# A minibinder at the surface of a galactitol enzyme IIB component

The surface covered by this binder is made up of helical stretches and the glycine-rich loops beside them, with small and hydrophobic side chains interspersed among polar and charged ones. It belongs to the galactitol-specific phosphotransferase enzyme IIB component from Bacillales.

Target sequence: MKKVIVACGGGIATSTLIADKVRQTLDEAGIDYQLTQTTLSELVYEVSDADLIVTSMKVESDFGVPALSGAGFLTGINEKGIKEQIISALSD

The starting design was a minibinder of 75 residues with four helices.

Starting sequence: SNSSAEFAAELNEEEKRRIYRNFRRLVEEQFRREARENGRPLRREDLERYMLEVIADLPPEIAAILREQLERDRQ

Computed backbone of the complex, before any changes:
């Protein structure tokens, strides 16, 4: 079971939109997962045992865990690429 | 990976409009789903507030584009 964290600035609406796209991606890939939504300020307390972090913002920090921005899910920019990155990060 | 920030800096006006339409479509679909599930009426002012809340959580370069396009759409 893979642990995925979706982290946004504080808006539940944004994290829900991104989380829905992440769930859709993982469901279609047949990956068994647990998804948690949190805030960027609380992220440091949640990264233990995480397999992937998806944020609404630019990834500017090294969390010791694969991390990527999901903003493209909302804009349509490189959406397929983001899906491929998610699957790749969780398939190893 | 910082590809979205670099991409946003090189967008022309046609690309900005396309990004906004995709954003609005996705956010409006989610807004309508949530209103339906919670038995809430659909109000234009609430949709605009919902979009602005999402925009505030996006990278500043993208947020600026979306705010500009939202203002144009309101006219």
């Amino acid at each position: 079971m893979k642990k995925v964290i979706v982290a946004c600035g504080g808006g539940i609406a944004t994290s829900t939109l991104i989380a829905d796209k992440v769930r859709q991606t993982l469901d279609e890939a047949g990956i068994d997962y647990q998804l948690t939504q949190t805030t960027l300020s609380e992220l440091v307390y949640e990264v233990s045992d995480a397999d992937l972090i998806v944020t609404s913002m630019k990834v500017e920090s090294d969390f010791g865990v694969p991390a990527l921005s999901g903003a493209g899910f909302l804009t349509g920019i490189n959406e397929k690429g983001i899906k491929e990155q998610i699957i790749s990060a969780l398939s190893d | 990976s910082n590809s979205s920030a670099e991409f946003a800096a090189e967008l022309n006006e046609e690309e900005k409009r396309r990004i906004y339409r995709n954003f609005r479509r996705l956010v409006e679909e989610q807004f309508r789903r949530e209103a339906r599930e919670n038995g809430r009426p659909l109000r234009r002012e609430d949709l605009e507030r919902y979009m602005l809340e999402v925009i505030a959580d996006l990278p500043p370069e993208i947020a600026a584009i979306l705010r500009e396009q939202l203002e144009r759409d309101r006219q």

All structures and outcomes described here were computed from models of the interface, and none was measured. Each round applied one or more substitutions to the best design so far.

## The binder's central helices and the loop after helix 3

Round 1 made P59Y in the loop after helix 3, where the proline rested against the target's M57, K58 and A71. The variant was predicted to bind worse and was set aside. The tyrosine kept those neighbours and added the target's S69, so the contacts do not explain the loss. Proline restricts the backbone, and it may have held the loop in a useful shape.

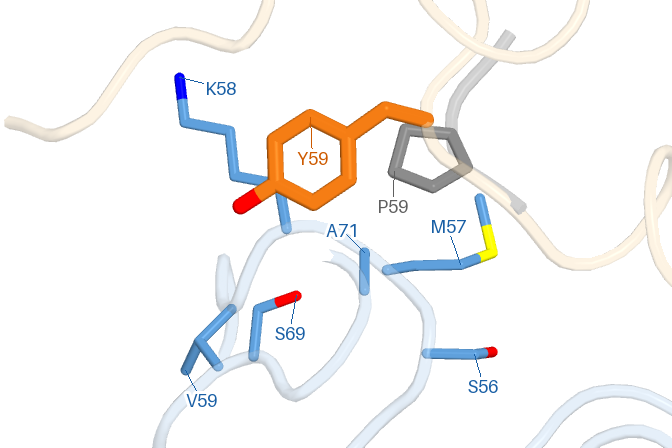
P59Y beside target residues M57, K58, S69 and A71, with the old side chain in gray, the new one in orange and the target's residues in blue. The close-ups each come from a single predicted structure, whose polar contacts are dashed; the text counts only contacts that most of the models share.

Round 2 combined A5L+L26R+V27A+D57L. The alanines had only grazed the target's K58 and L17, respectively, while L26 lay against its K21 and L74. The binder's D57 had touched the target's T14 and formed hydrogen bonds with its G11, T14 and S56. This design was predicted to bind much worse and was dropped. It could not be placed on the target with confidence, so its contacts are unknown. Removing the aspartate's hydrogen bonds and bringing arginine near the target's K21 are both plausible causes.

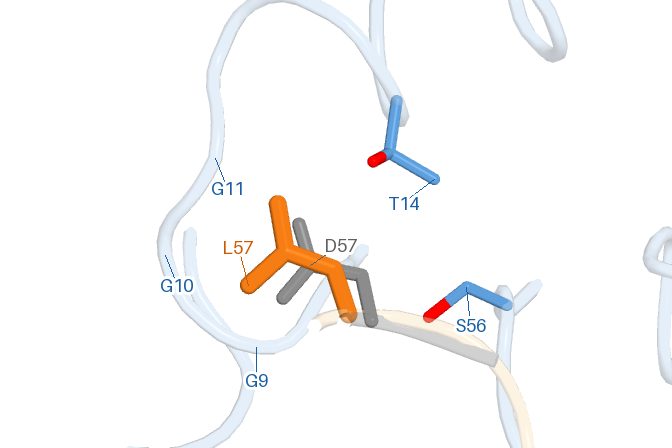
D57L near target residues G11, T14 and S56, with the variant laid onto the earlier design's pose.

In round 3, N22E replaced a helix 2 asparagine that leaned on the target's T75 and hydrogen-bonded to its backbone. Predicted binding was about the same, and N22 stayed. The glutamate still touched T75, but it lacked the hydrogen bond and sat near the like charge of the target's E79. That bond therefore appeared to contribute little.

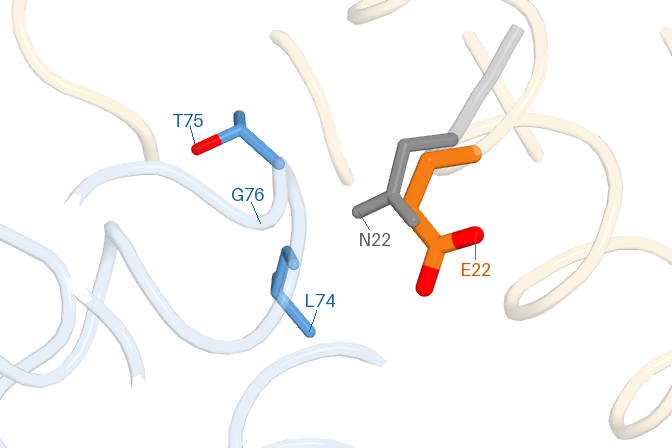
N22E beside target residues L74, T75 and G76.

Round 4 made V54I in helix 3, where the valine met the target's T14 and L17. Predicted to bind better, this variant became the best design so far. The isoleucine kept both partners and also reached the target's A13. Elsewhere, the binder's F23 gained contact with the target's L74, while P59 drew away from the target's K58. Isoleucine has valine's branching plus an extra carbon, which probably filled the space against the target helix more completely.

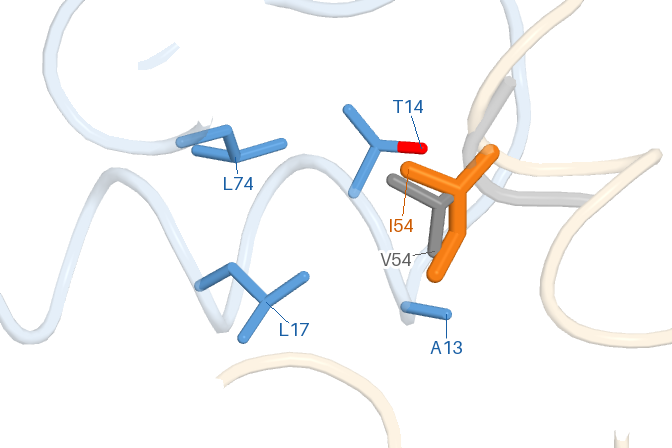
V54I with target residues A13, T14, L17 and L74.

Round 5 tested Y50V one helical turn away, where the tyrosine covered the target's A13. The design was predicted to bind worse, so Y50 was retained. Valine scarcely reached A13. The binder's F23 also lost contact with the target's L74, and N22 and Q30 lost hydrogen bonds to the target backbone. A large side chain seemed necessary to span the gap here.

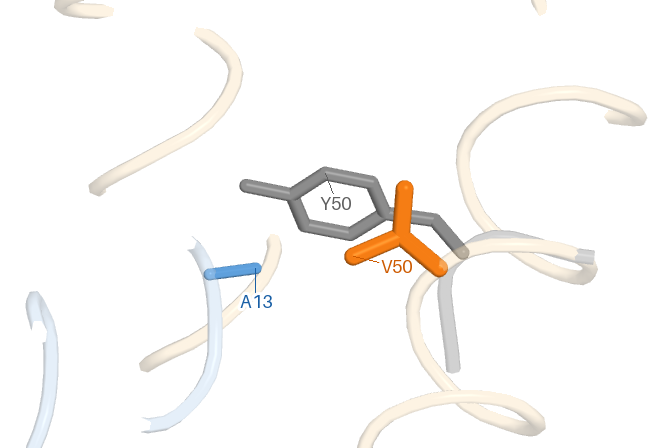
Y50V next to target residue A13.

## Helix 1 and the target surface around I77

Round 6 introduced S4Y+F7Y+A8V+L11M in and just after helix 1. Of the original residues, only F7 had a steady partner, the target's I77. The combination was predicted to bind better, and all four substitutions were carried forward.

The new Y4 lay across the target's S69, A71, G72 and I77, hydrogen-bonding to the backbone of S69, A71 and G72. The binder's Y7 kept I77 and added packing and a hydrogen bond with the target's N78. M11 and I62 of the binder also settled against I77, which V8 only brushed, while a few contacts with the target's L17 and L74 disappeared. Tyrosine probably suited this patch because its ring can cover small residues while its hydroxyl finds exposed polar groups, although the gain cannot be assigned to any one substitution.

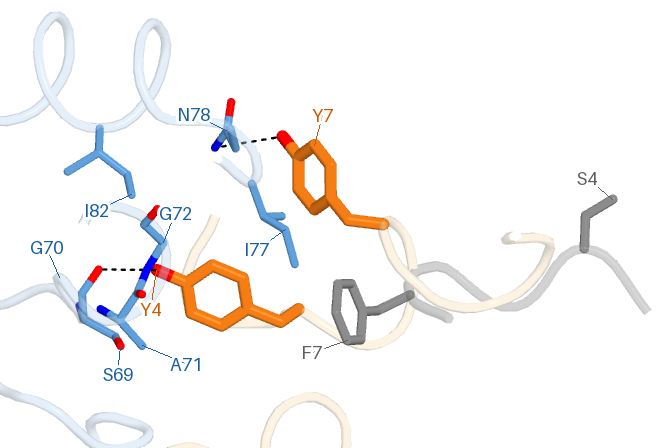
S4Y and F7Y among target residues S69, A71, G72, I77 and N78, with the old binder laid onto the new pose.

Round 7 brought together Y4M+I19H+F23Y+P59I. Y4 had been bonded to the target backbone around A71, and I19, F23 and P59 had touched, in turn, the target's I77, its L74, and its M57 and A71. The variant was predicted to bind far worse and was not kept. M4 retained only I77, and the binder's Y7 and I54 lost their packing with the target's I77 and T14. New hydrogen bonds from H19 and I59 to the target backbone did not compensate. Methionine has neither ring nor hydroxyl, a likely part of the explanation.

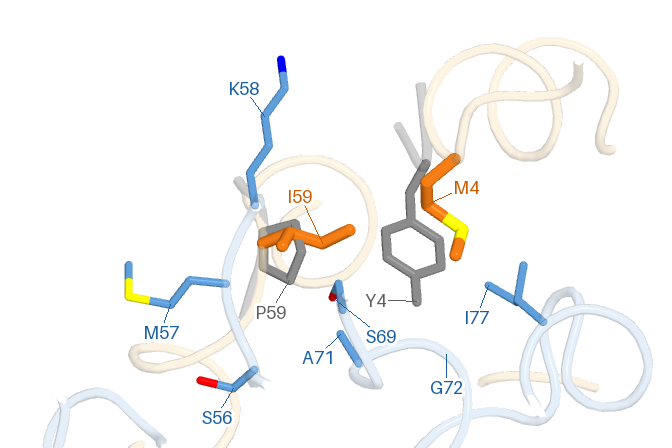
Y4M and P59I with target residues S56, M57, K58, S69, A71, G72 and I77.

Round 8, S1G+Y4S+M11L+I54V, restored three starting residues and replaced a serine that skimmed the target's Q85. Y4 had covered the target's S69, A71, G72 and I77, M11 its I77, and I54 its A13 and T14. Much worse binding was predicted, leaving the best design so far unchanged. Neither S4 nor L11 held a steady contact, and Y7 let go of the target's N78. V54 regained the target's L17 and the binder's R33 formed a salt bridge with the target's D20, but the looser grip of helix 1 apparently mattered more.

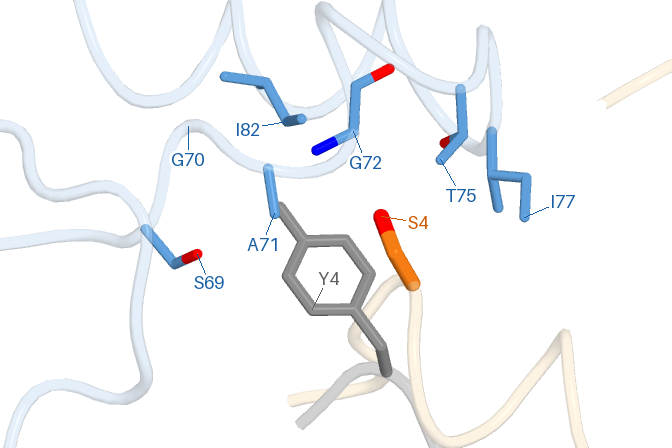
Y4S near target residues S69, A71, G72 and I77.

In round 9, I19A+E48V+E53R changed an isoleucine touching the target's I77 and two helix 3 glutamates with no lasting target contact. This design was predicted to bind better and took over as the best design so far. A19 still met I77, while V48 and R53 remained without partners. The binder's Y4 gained the target's I82, and I62 shifted from the target's I77 to its A71. The smaller alanine may have let the helices settle differently, but the contacts offer no clear explanation.

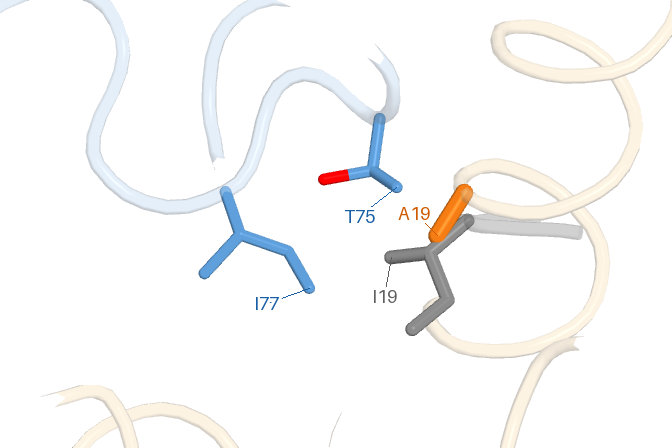
I19A beside target residues T75 and I77.

Round 10 made S3N+Y4D+E10A+I54V. S3 and E10 had no steady partners, whereas Y4 spanned the target patch from S69 to I82 and I54 met the target's A13 and T14. The result was predicted to bind worse and was discarded. N3 and A10 stayed clear of the target, D4 hardly reached its S69, and V54 exchanged its A13 for L17. The binder's N2 also lost its hold on the target's L68 and S69. A short, charged aspartate was probably a poor replacement for the ring, though the return to valine may have contributed.

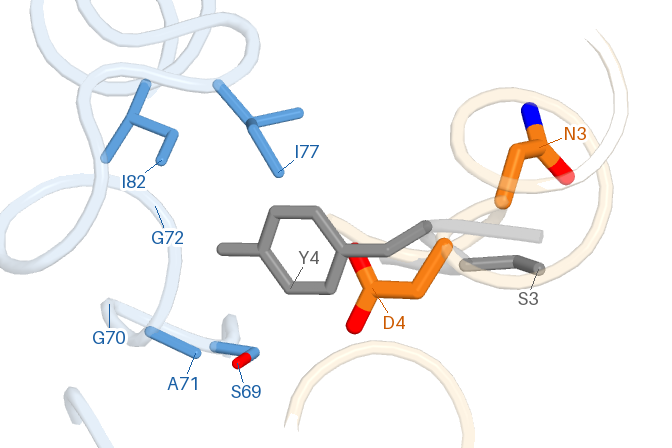
Y4D and S3N with target residues S69, A71, G72, I77 and I82.

## The target's A71 and L74, and the rim of the interface

Round 11 tested V8L+M11L+L26I+L58V. V8 had brushed the target's I77 and M11 had rested on it, while L26 met the target's K21 and L74 and L58 its A71. Conservative as these substitutions were, the variant was predicted to bind much worse and was rejected. L8 and L11 behaved like their predecessors, but I26 traded the target's K21 for L17, and V58 lost A71 and made only glancing contacts. The binder's N2 came away, and the backbone hydrogen bond between F23 and the target's L74 broke. Leucine's reach and shape may have mattered at positions 26 and 58.

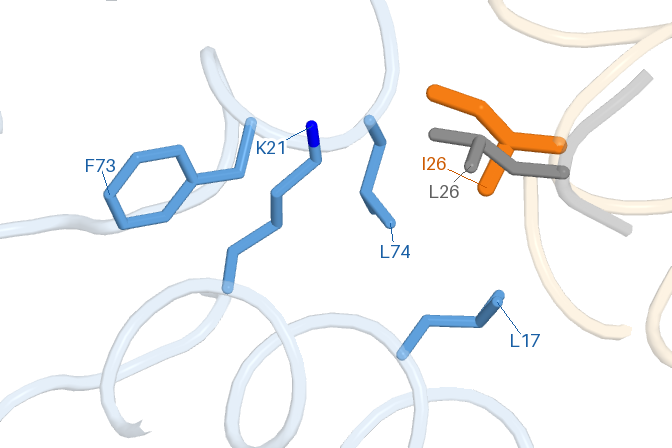
L26I among target residues L17, K21, F73 and L74.

Round 12, E10A+N38A+R72L, replaced three binder residues without steady target contacts. Predicted binding was essentially unchanged, and the substitutions were not adopted. The new side chains found no partners either, presumably because they lay outside the interface.

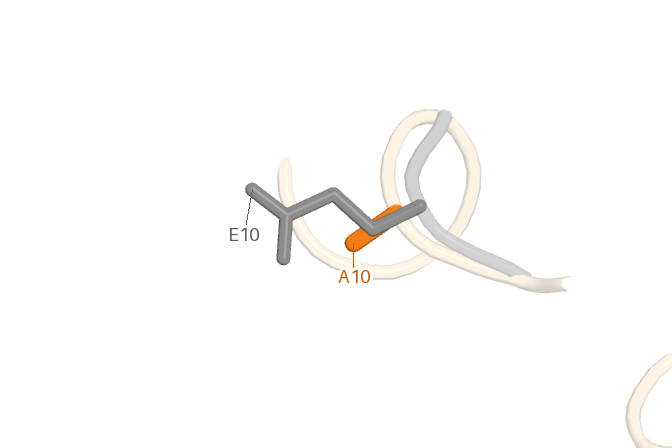
E10A, with no target residue close enough to be drawn.

Round 13 combined F23Y+L26V+Y50F+L58Q. F23 had touched and bonded to the target's L74, L26 had met its K21 and L74, Y50 its A13, and L58 its A71. The design was predicted to bind far worse and went no further. Y23 moved to the target's T75 and V26 to its T14 and L17, so both left L74. F50 merely grazed the target's G10, and Q58 gave up A71 for a hydrogen bond to the backbone of S56. These scattered changes suggest that the binder shifted and lost hydrophobic packing.

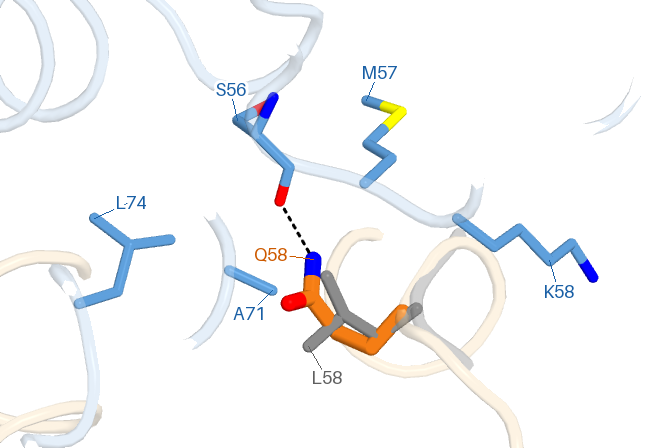
L58Q near target residues S56, M57, A71 and L74, with the old binder laid onto the new pose.

Round 14 made N22R, again replacing the asparagine bonded to the target's T75. The variant was predicted to bind about equally well, and N22 remained. Arginine lay along the target's T75 and G76, hydrogen-bonded to the backbone of its F73 and formed a salt bridge with its E79, but also approached its positive K21. Since neither charge changed the outcome, position 22 was probably a tolerant site where polar contacts competed with water.

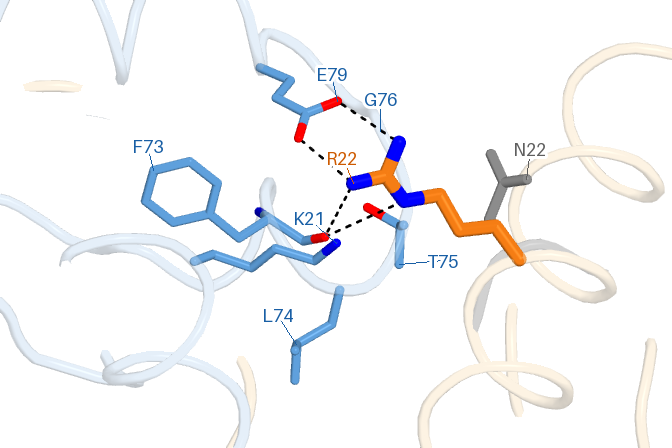
N22R with target residues K21, F73, T75, G76 and E79.

Round 15 introduced R33K+A56S+L58F+P59L. R33 had no steady partner, A56 lightly touched the target's M57, and both L58 and P59 sat against its A71. The prediction was for much worse binding, so the best design so far stood. K33 and S56 of the binder made no stable contact, F58 covered the target's A71 and L74, and L59 moved to its M57. The binder's N2 came away, and Y4 lost its hydrogen bond to A71. A bulkier, less constrained loop may have displaced helix 1.

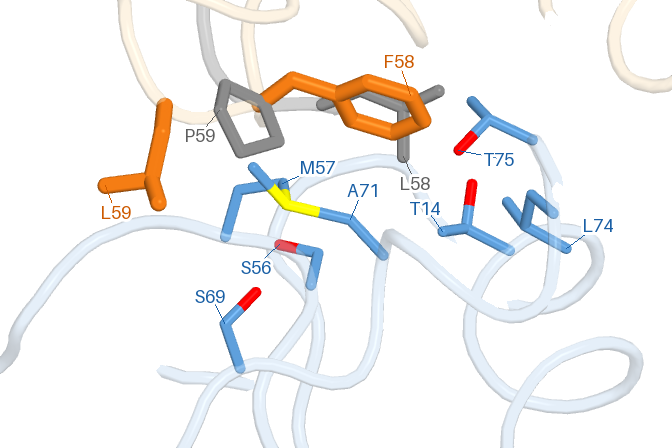
L58F and P59L beside target residues M57, S69, A71 and L74.

Round 16 made N2S+E34Y+L58M+P59E. N2 had touched the target's L68 and bonded to its S69 backbone, E34 had skimmed its A13, and L58 and P59 had shared its A71. This variant was predicted to bind much worse and was set aside. S2 and Y34 had no steady partners. M58 reached the target's A71 and L74, while E59 touched its K58 and hydrogen-bonded to its S56 and S69. However, the binder's Y4, I54 and D57 each lost an interaction, suggesting that the loop's new contacts came at the expense of the wider fit.

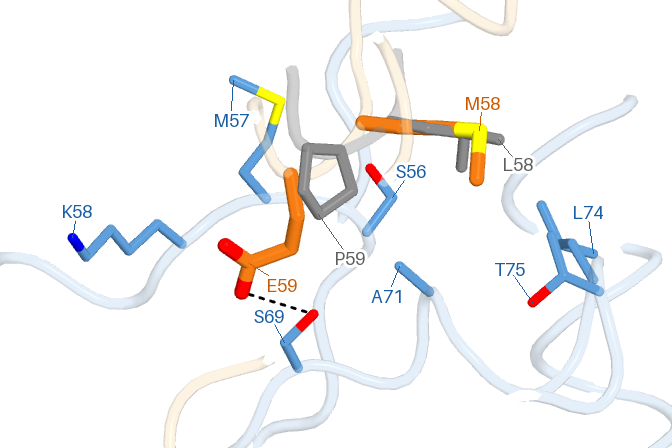
P59E and L58M with target residues S56, K58, S69, A71 and L74.

## The interface as a whole

The best design overall came from round 9 and carried S4Y+F7Y+A8V+L11M+I19A+E48V+E53R+V54I. It was predicted to bind far better than the starting design, and its interface was modelled with confidence.

Final sequence: SNSYAEYVAEMNEEEKRRAYRNFRRLVEEQFRREARENGRPLRREDLVRYMLRIIADLPPEIAAILREQLERDRQ

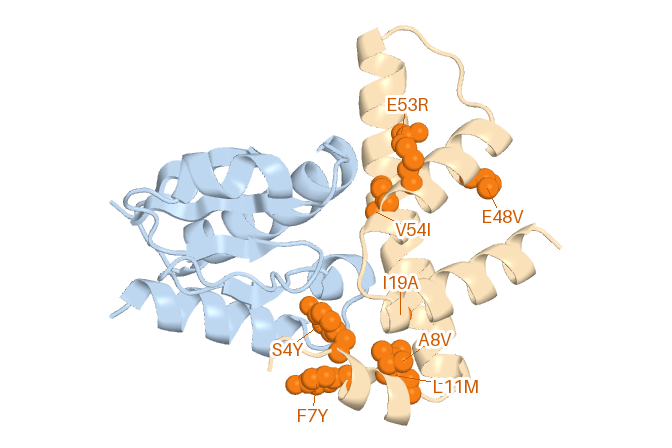
The whole final complex, with the target in pale blue, the binder in pale orange and the side chains that differ from the start as orange spheres.

The predictions favored tyrosines at binder positions 4 and 7, packing and hydrogen-bonding along the target from S69 to N78, with methionine at 11 and a residue as small as alanine at 19 beside the target's I77. These preferences emerged from combined substitutions. Single substitutions gave firmer support for isoleucine over valine at 54 and tyrosine over valine at 50, both facing the target helix around A13, and for proline over tyrosine at 59.

The models also favored keeping leucines at binder positions 26 and 58, against the target's L74 and A71, and the hydrogen-bonding N2 and D57, although none of these was changed alone. Binder position 22 accepted either charge without benefit. The changes to avoid, by these predictions, were removing the tyrosine at 4, shortening the side chains facing the target's A13, and remodelling the L58–P59 loop, even where a replacement offered extra local contacts.